The target is the bacterial Alkaline shock protein 23: MTLEISNDYGKIDISNEVIASVVGGKAVECYGIVGMASRQQVRDGIAEILGHENYAKGIKVTENNGVVDIDMYIIVSYGVKISEVANNVQSTVKYTLEKSLNVSVNSINIFVQGVRVNNTGKKI

The starting design is a 66-residue minibinder: PNIYITINIGGRIITVGVIENPNKDPEYPYRVRFEVDGIFRERDATEEEAQMALDIANRLMELAAQ

Predicted starting complex, target first:
Amino acid sequence: MTLEISNDYGKIDISNEVIASVVGGKAVECYGIVGMASRQQVRDGIAEILGHENYAKGIKVTENNGVVDIDMYIIVSYGVKISEVANNVQSTVKYTLEKSLNVSVNSINIFVQGVRVNNTGKKI
Amino acid sequence: PNIYITINIGGRIITVGVIENPNKDPEYPYRVRFEVDGIFRERDATEEEAQMALDIANRLMELAAQ
Repeated sequence: MTLEISNDYGKIDISNEVIASVVGGKAVECYGIVGMASRQQVRDGIAEILGHENYAKGIKVTENNGVVDIDMYIIVSYGVKISEVANNVQSTVKYTLEKSLNVSVNSINIFVQGVRVNNTGKKI
Repeated sequence: PNIYITINIGGRIITVGVIENPNKDPEYPYRVRFEVDGIFRERDATEEEAQMALDIANRLMELAAQ
């Protein structure tokens, strides 16, 4: 509910949700990423793609001393080079967080949970 | 970037991870992790070794998805 900055606990929680939403939205726009995966599904071995309204659930934000670590759980397209996809999304997210939100980023950790064939091959 | 790839082969979960070496070793800028059934091994890695681990994991994930 709160747009207001309360004590440290409330402010940190609100900021992390915003960061997760922005990161999730940017990640799904990156070439080679089919969608975000749930963090909980890492242990169950079957990764399902999160719906549009749940992208932030595939992102874990940890803040320490004013600097954030981002964990991103993604599903990639069949046939992509995972290292290239990971490097590209890292650069995009880091730029967005630092430039658009003025958030200092320590690390971006990419967790590839699965591969899927793209929808209908209508890929540009 | 730190990259972790999870592969499910016949219900067996294999995780391959490549991270920046926290020791900042110029000869071994990365560490590579392999985990199977809760048992893992980790070693220092050159850039080339880390890329090979990622390429192998990439191909295993695609094979497992067929």

The site combines a target strand, S107 to V112, with a helix carrying I82, S83, A86 and Q90, and nearby loops. The binder's first strand pairs with the backbone of target I110 and V112, while its helix lies against target I82, S83 and the loops around Y78 and V115. All structures here are computed, and every statement about binding rests on a prediction, not a measurement.

## Step 1: Positions 4, 5, 8 and 51

The changes are Y4->Q + I5->K + N8->H + Q51->M. Binder Y4 rests on target F111, I5 sits against I82 and V112, N8 grazes G45, and Q51 hydrogen-bonds to S83. Computed binding goes down sharply, and the starting design remains the current lead. The variant cannot be placed reliably. A lysine between hydrophobic side chains is a plausible cause, though it is not tested alone.

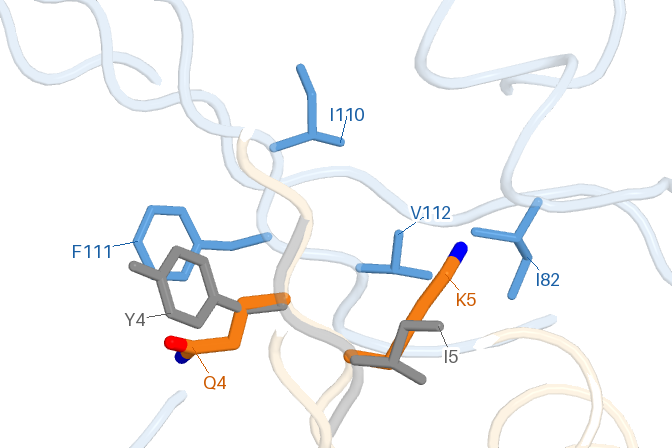
Y4->Q + I5->K, overlaid on the earlier pose, with old side chains gray, new ones orange, and target I82, I110, F111 and V112 blue. Throughout, dashed lines are the polar contacts of just the one model drawn; a bond that most other predictions lack is treated as absent in the text.

## Step 2: Position 3

I3->F puts a ring where the binder's isoleucine meets target A86. The design ranks far worse, and its binding geometry is uncertain. There may be too little room against the target helix for phenylalanine.

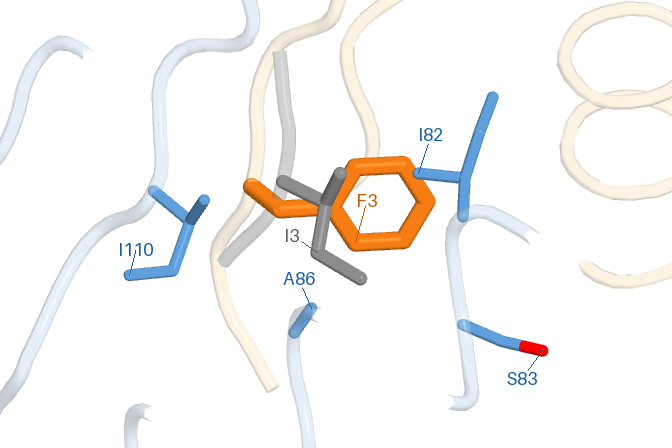
I3->F beside target I82, S83, A86 and I110.

## Step 3: Position 61

M61->L alters a binder helix residue that touches target V112, G114 and V115. Computed binding goes up, and this becomes the current lead. Leucine keeps G114 and V115 but gives up V112, while binder P1 gains contact with target A86. A shorter, less flexible hydrophobic side chain may settle more easily against this loop.

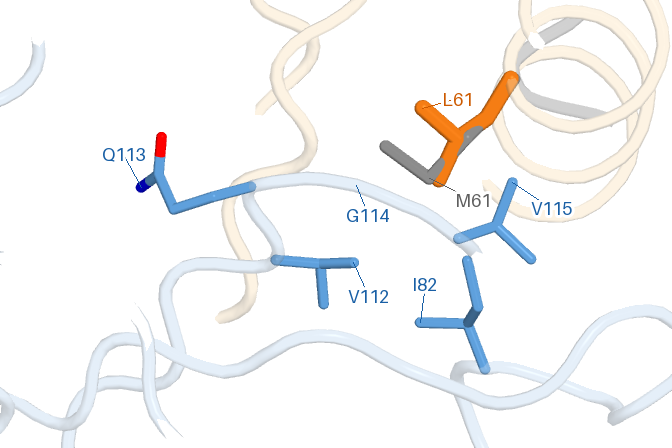
M61->L with target V112, G114 and V115.

## Step 4: The N-terminus

P1->S replaces a proline lying against target A86, N87 and Q90. The change is predicted to be helpful and is carried forward. Serine hydrogen-bonds to the backbone of target I108, binder N2 now bonds to target N109 through a backbone group, and binder L54 reaches target S83. A small polar residue probably lets the end of the binder strand follow the target strand more closely.

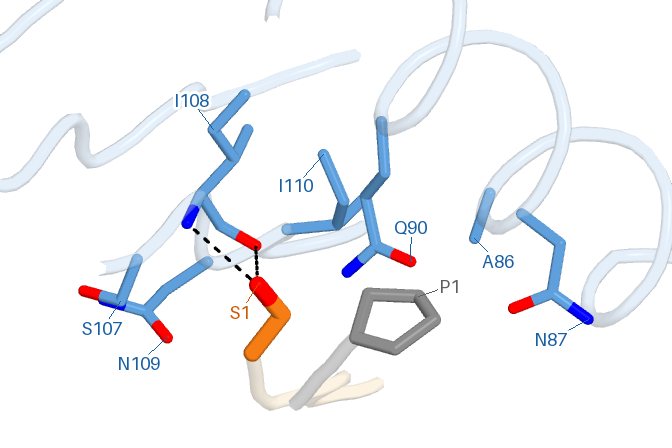
P1->S with target A86, Q90, I108 and N109.

## Step 5: Positions 4, 51, 61 and 62

This step combines Y4->W + Q51->E + L61->F + E62->K. In the current lead, Y4 touches target F111, Q51 bonds to S83, L61 meets G114 and V115, and E62 leans on Y78 while bonding to the G79 backbone. The combination ranks far worse.

W4 keeps the strand contacts and E51 adds a salt bridge to target K81. F61 shifts toward target V76 and I82, and K62 loses the G79 bond. Disruption at 61 and 62 may outweigh the new charge pair, but the effects cannot be separated.

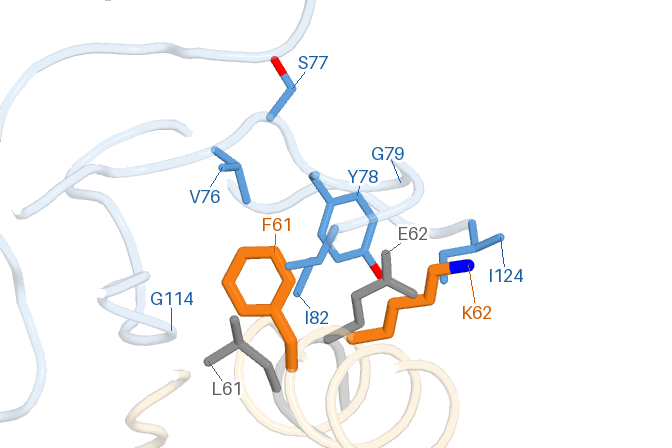
L61->F + E62->K among target V76, Y78, G79, I82 and G114.

## Step 6: Positions 4, 13, 55 and 61

Next comes Y4->L + I13->F + D55->E + L61->H. Binder Y4 covers target F111 and L61 covers G114 and V115, whereas D55 only brushes K81 and I13 has no consistent partner. Computed binding goes down steeply, leaving no trustworthy model of the complex. Losing the ring at 4 or putting polar histidine in a hydrophobic spot could each contribute.

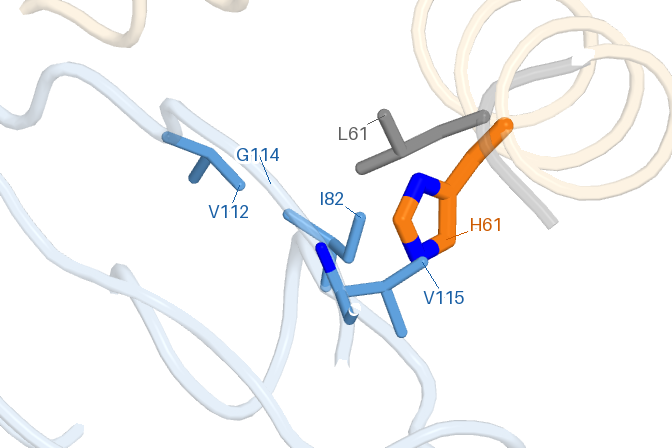
L61->H, overlaid on the earlier pose, near target I82, V112, G114 and V115.

## Step 7: Valine at position 1

S1->V removes the serine that bonds to the backbone of target I108. The result ranks worse. Valine touches target Q90 instead, and binder N2 reverts to its earlier way of bonding to target N109. This resembles the proline arrangement, supporting the idea that the I108 bond is worth more than contact with the helix.

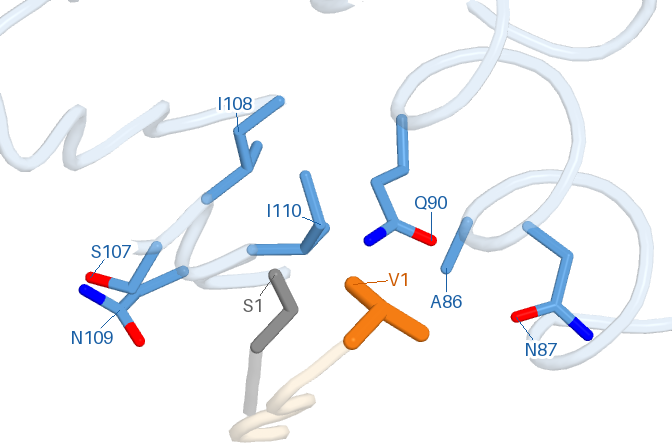
S1->V near target Q90, I108 and N109.

## Step 8: Position 2

N2->F changes a residue that makes backbone hydrogen bonds with target Q90, N109 and I110. It is predicted to be very harmful. Those bonds survive and the ring adds packing against target N109 and F111, although binder N8 loses hold of target G45. The contacts do not clearly explain so large a drop.

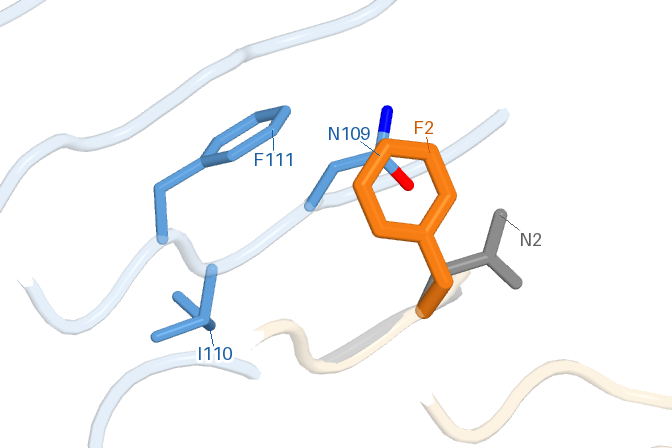
N2->F alongside target N109, I110 and F111.

## Step 9: Position 5

I5->T puts a smaller, polar side chain where isoleucine spans target I82 and V112. Computed binding goes down a long way. Threonine reaches only V112, and the bond from binder N8 to target G45 disappears. The likely cost is poorer coverage of the hydrophobic patch between the target's helix and strand.

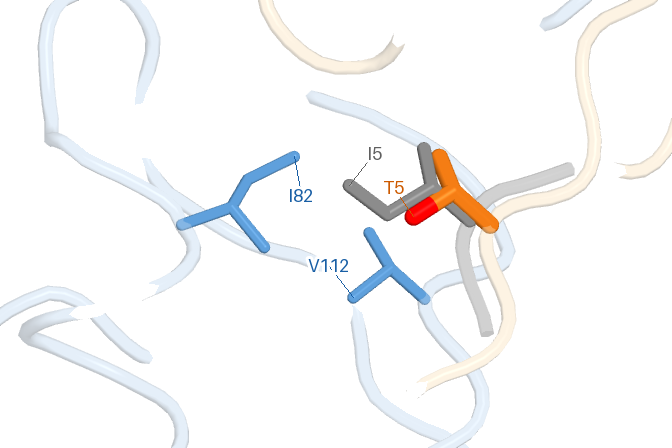
I5->T with target I82 and V112.

## Step 10: Position 13

I13->F, now alone, enlarges a residue on the binder's second strand that has no lasting target contact. The design ranks about the same, so the current lead keeps isoleucine. The ring reaches target Q41, V42 and R43, but packing against this loop apparently adds little.

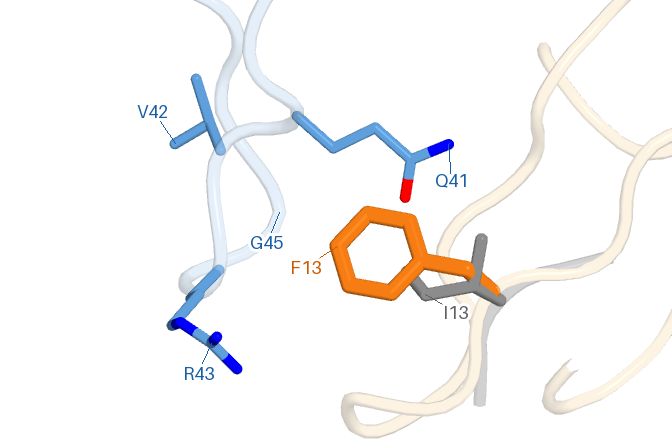
I13->F by target Q41, V42 and R43.

## Step 11: Position 62

E62->L replaces the glutamate that lies against target Y78 and bonds to the G79 backbone. This variant ranks far worse. Leucine still touches Y78 but cannot make that bond, and binder Q66 loses its own bond to Y78. The loop seems to need polar partners as well as packing.

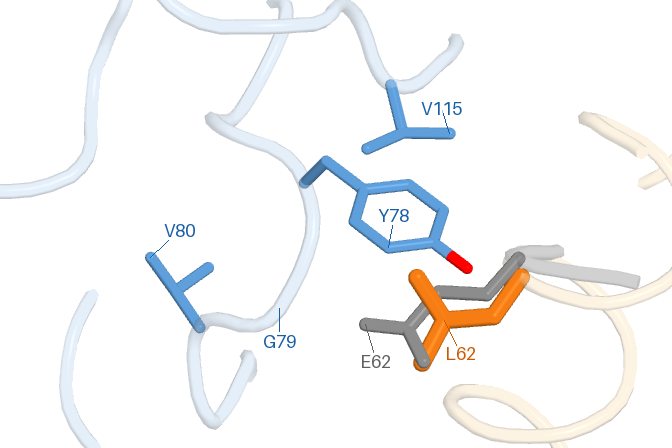
E62->L next to target Y78, G79 and V80.

## Step 12: Position 54

L54->V shortens a binder helix residue resting on target S83. The change is predicted to be harmful. Valine touches both I82 and S83, but binder N58 loses its hydrogen bond to the target I82 backbone. Valine branches close to the backbone and suits helices less well, so it may shift the helix enough to break that bond.

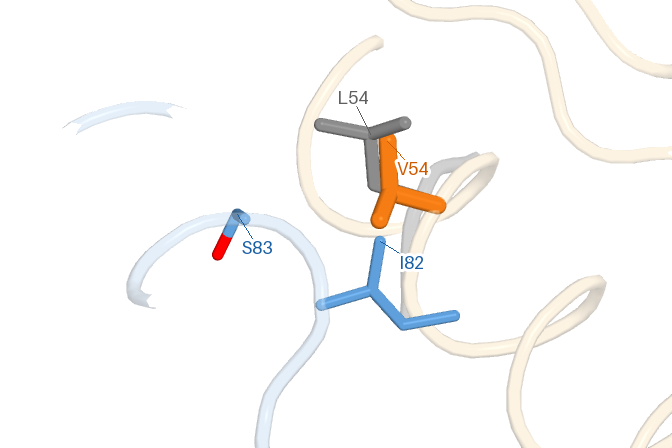
L54->V beside target I82 and S83.

## Step 13: Valine at position 61

L61->V trims the side chain that meets target G114 and V115. It is predicted to be harmless, with no real gain, and leucine stays. Valine retains only V115, while binder T6 gains a hydrogen bond to target Q113. The position appears to tolerate a smaller aliphatic residue.

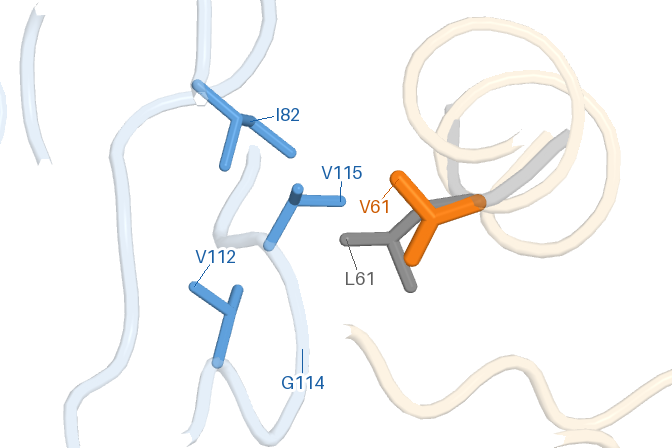
L61->V with target V112, G114 and V115.

## Step 14: Tyrosine at position 61

L61->Y swaps the same leucine, against target G114 and V115, for a large aromatic residue. Computed binding goes down markedly. Tyrosine bonds to the backbones of target V76 and Q113 and touches I82 and V112, but binder N8 and Q66 lose their bonds to target G45 and Y78. Fitting the ring probably strains the wider interface, as may also happen with phenylalanine in step 5.

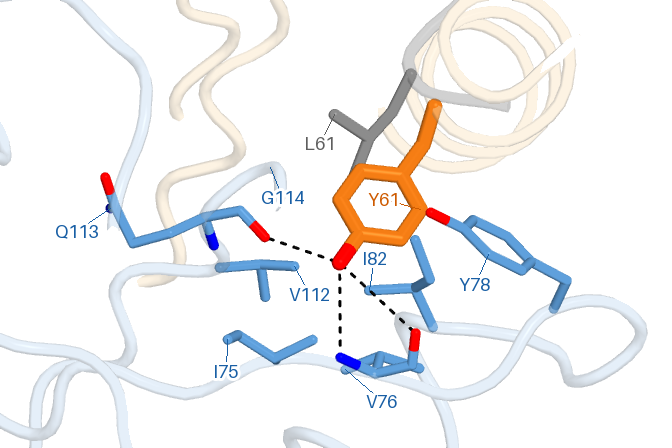
L61->Y among target V76, I82, V112 and Q113.

## Step 15: Positions 2, 10, 51 and 58

Here the changes are N2->K + G10->E + Q51->E + N58->E. Binder N2 bonds to target Q90, N109 and I110, Q51 to S83, and N58 to the I82 backbone, while G10 has no regular partner. The design ranks far worse.

K2 loses the Q90 bond, E58 loses the I82 bond, and E10 stays free. Binder E51 and D55 both form salt bridges with target K81. The lost bonds or crowded negative charge on the binder helix might be responsible, but no change is isolated.

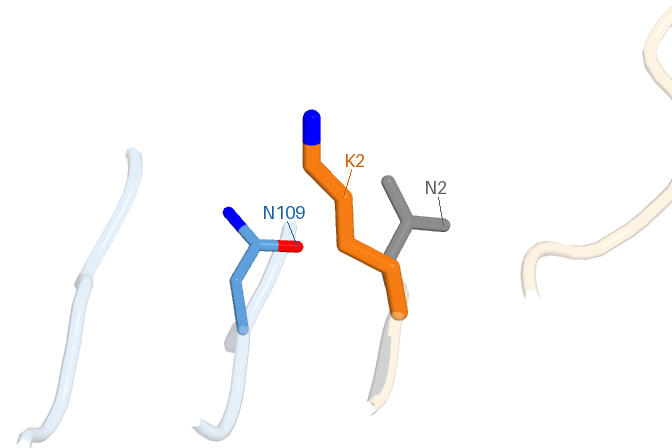
N2->K beside target N109.

## Step 16: Positions 6, 8, 12 and 41

This step makes T6->N + N8->P + R12->H + R41->V. Binder T6 pairs with the backbone of target V112 and N8 bonds to that of G45, while neither arginine has a stable target contact. Computed binding goes up, and the variant becomes the current lead.

N6 keeps the pairing and adds a hydrogen bond to target Q113. P8 and H12 only skim the target loop around R43, and binder I13 gains contact with target Q41. The Q113 bond may help, but the credit belongs to the group. The G45 bond, lost in several poorer variants, appears dispensable here.

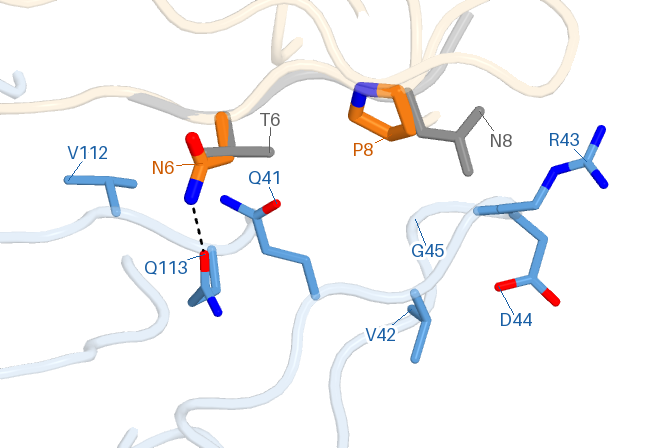
T6->N + N8->P with target R43, G45, V112 and Q113.

## What the target wants

The best design carries P1->S + T6->N + N8->P + R12->H + R41->V + M61->L. It ranks far better than the start, and its interface is predicted with confidence.

Its sequence is: SNIYINIPIGGHIITVGVIENPNKDPEYPYRVRFEVDGIFVERDATEEEAQMALDIANRLLELAAQ

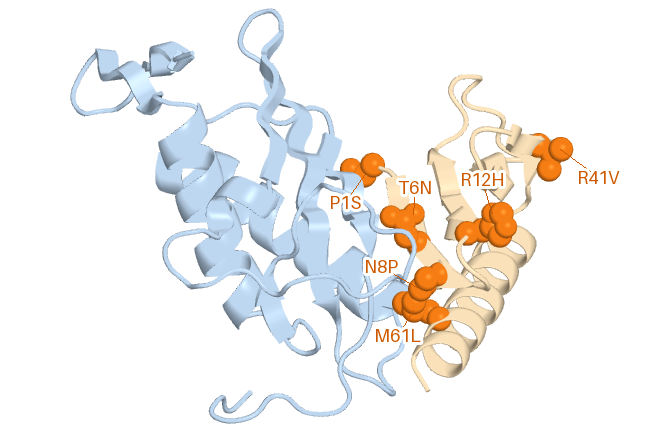
The whole final complex, with the target pale blue, the binder pale orange, and side chains that differ from the start as orange spheres.

The predictions favor a binder strand whose positions 2, 4 and 6 pair with the backbone of target I110 and V112. Along it, they favor serine at 1 for the target I108 backbone, asparagine over phenylalanine at 2, isoleucine at 3 against A86, and hydrophobic isoleucine at 5 across I82 and V112. Binder Y4 on target F111 and N6 on Q113 are reasonable to keep, though neither position is tested alone.

On the binder helix, they favor leucine at 54, a compact aliphatic residue such as leucine or valine at 61, and glutamate at 62 for target Y78 and G79. The best design also retains the amides Q51 and N58, which bond to target S83 and I82 and are varied only in groups.

The predictions argue against aromatic rings at binder positions 2, 3 and 61, polar residues at 5, and hydrophobic replacements at 1 and 62. Added contact alone is a poor guide: salt bridges to target K81 do not rescue the variants that form them, and a ring against the target Q41 to R43 loop leaves computed binding about level.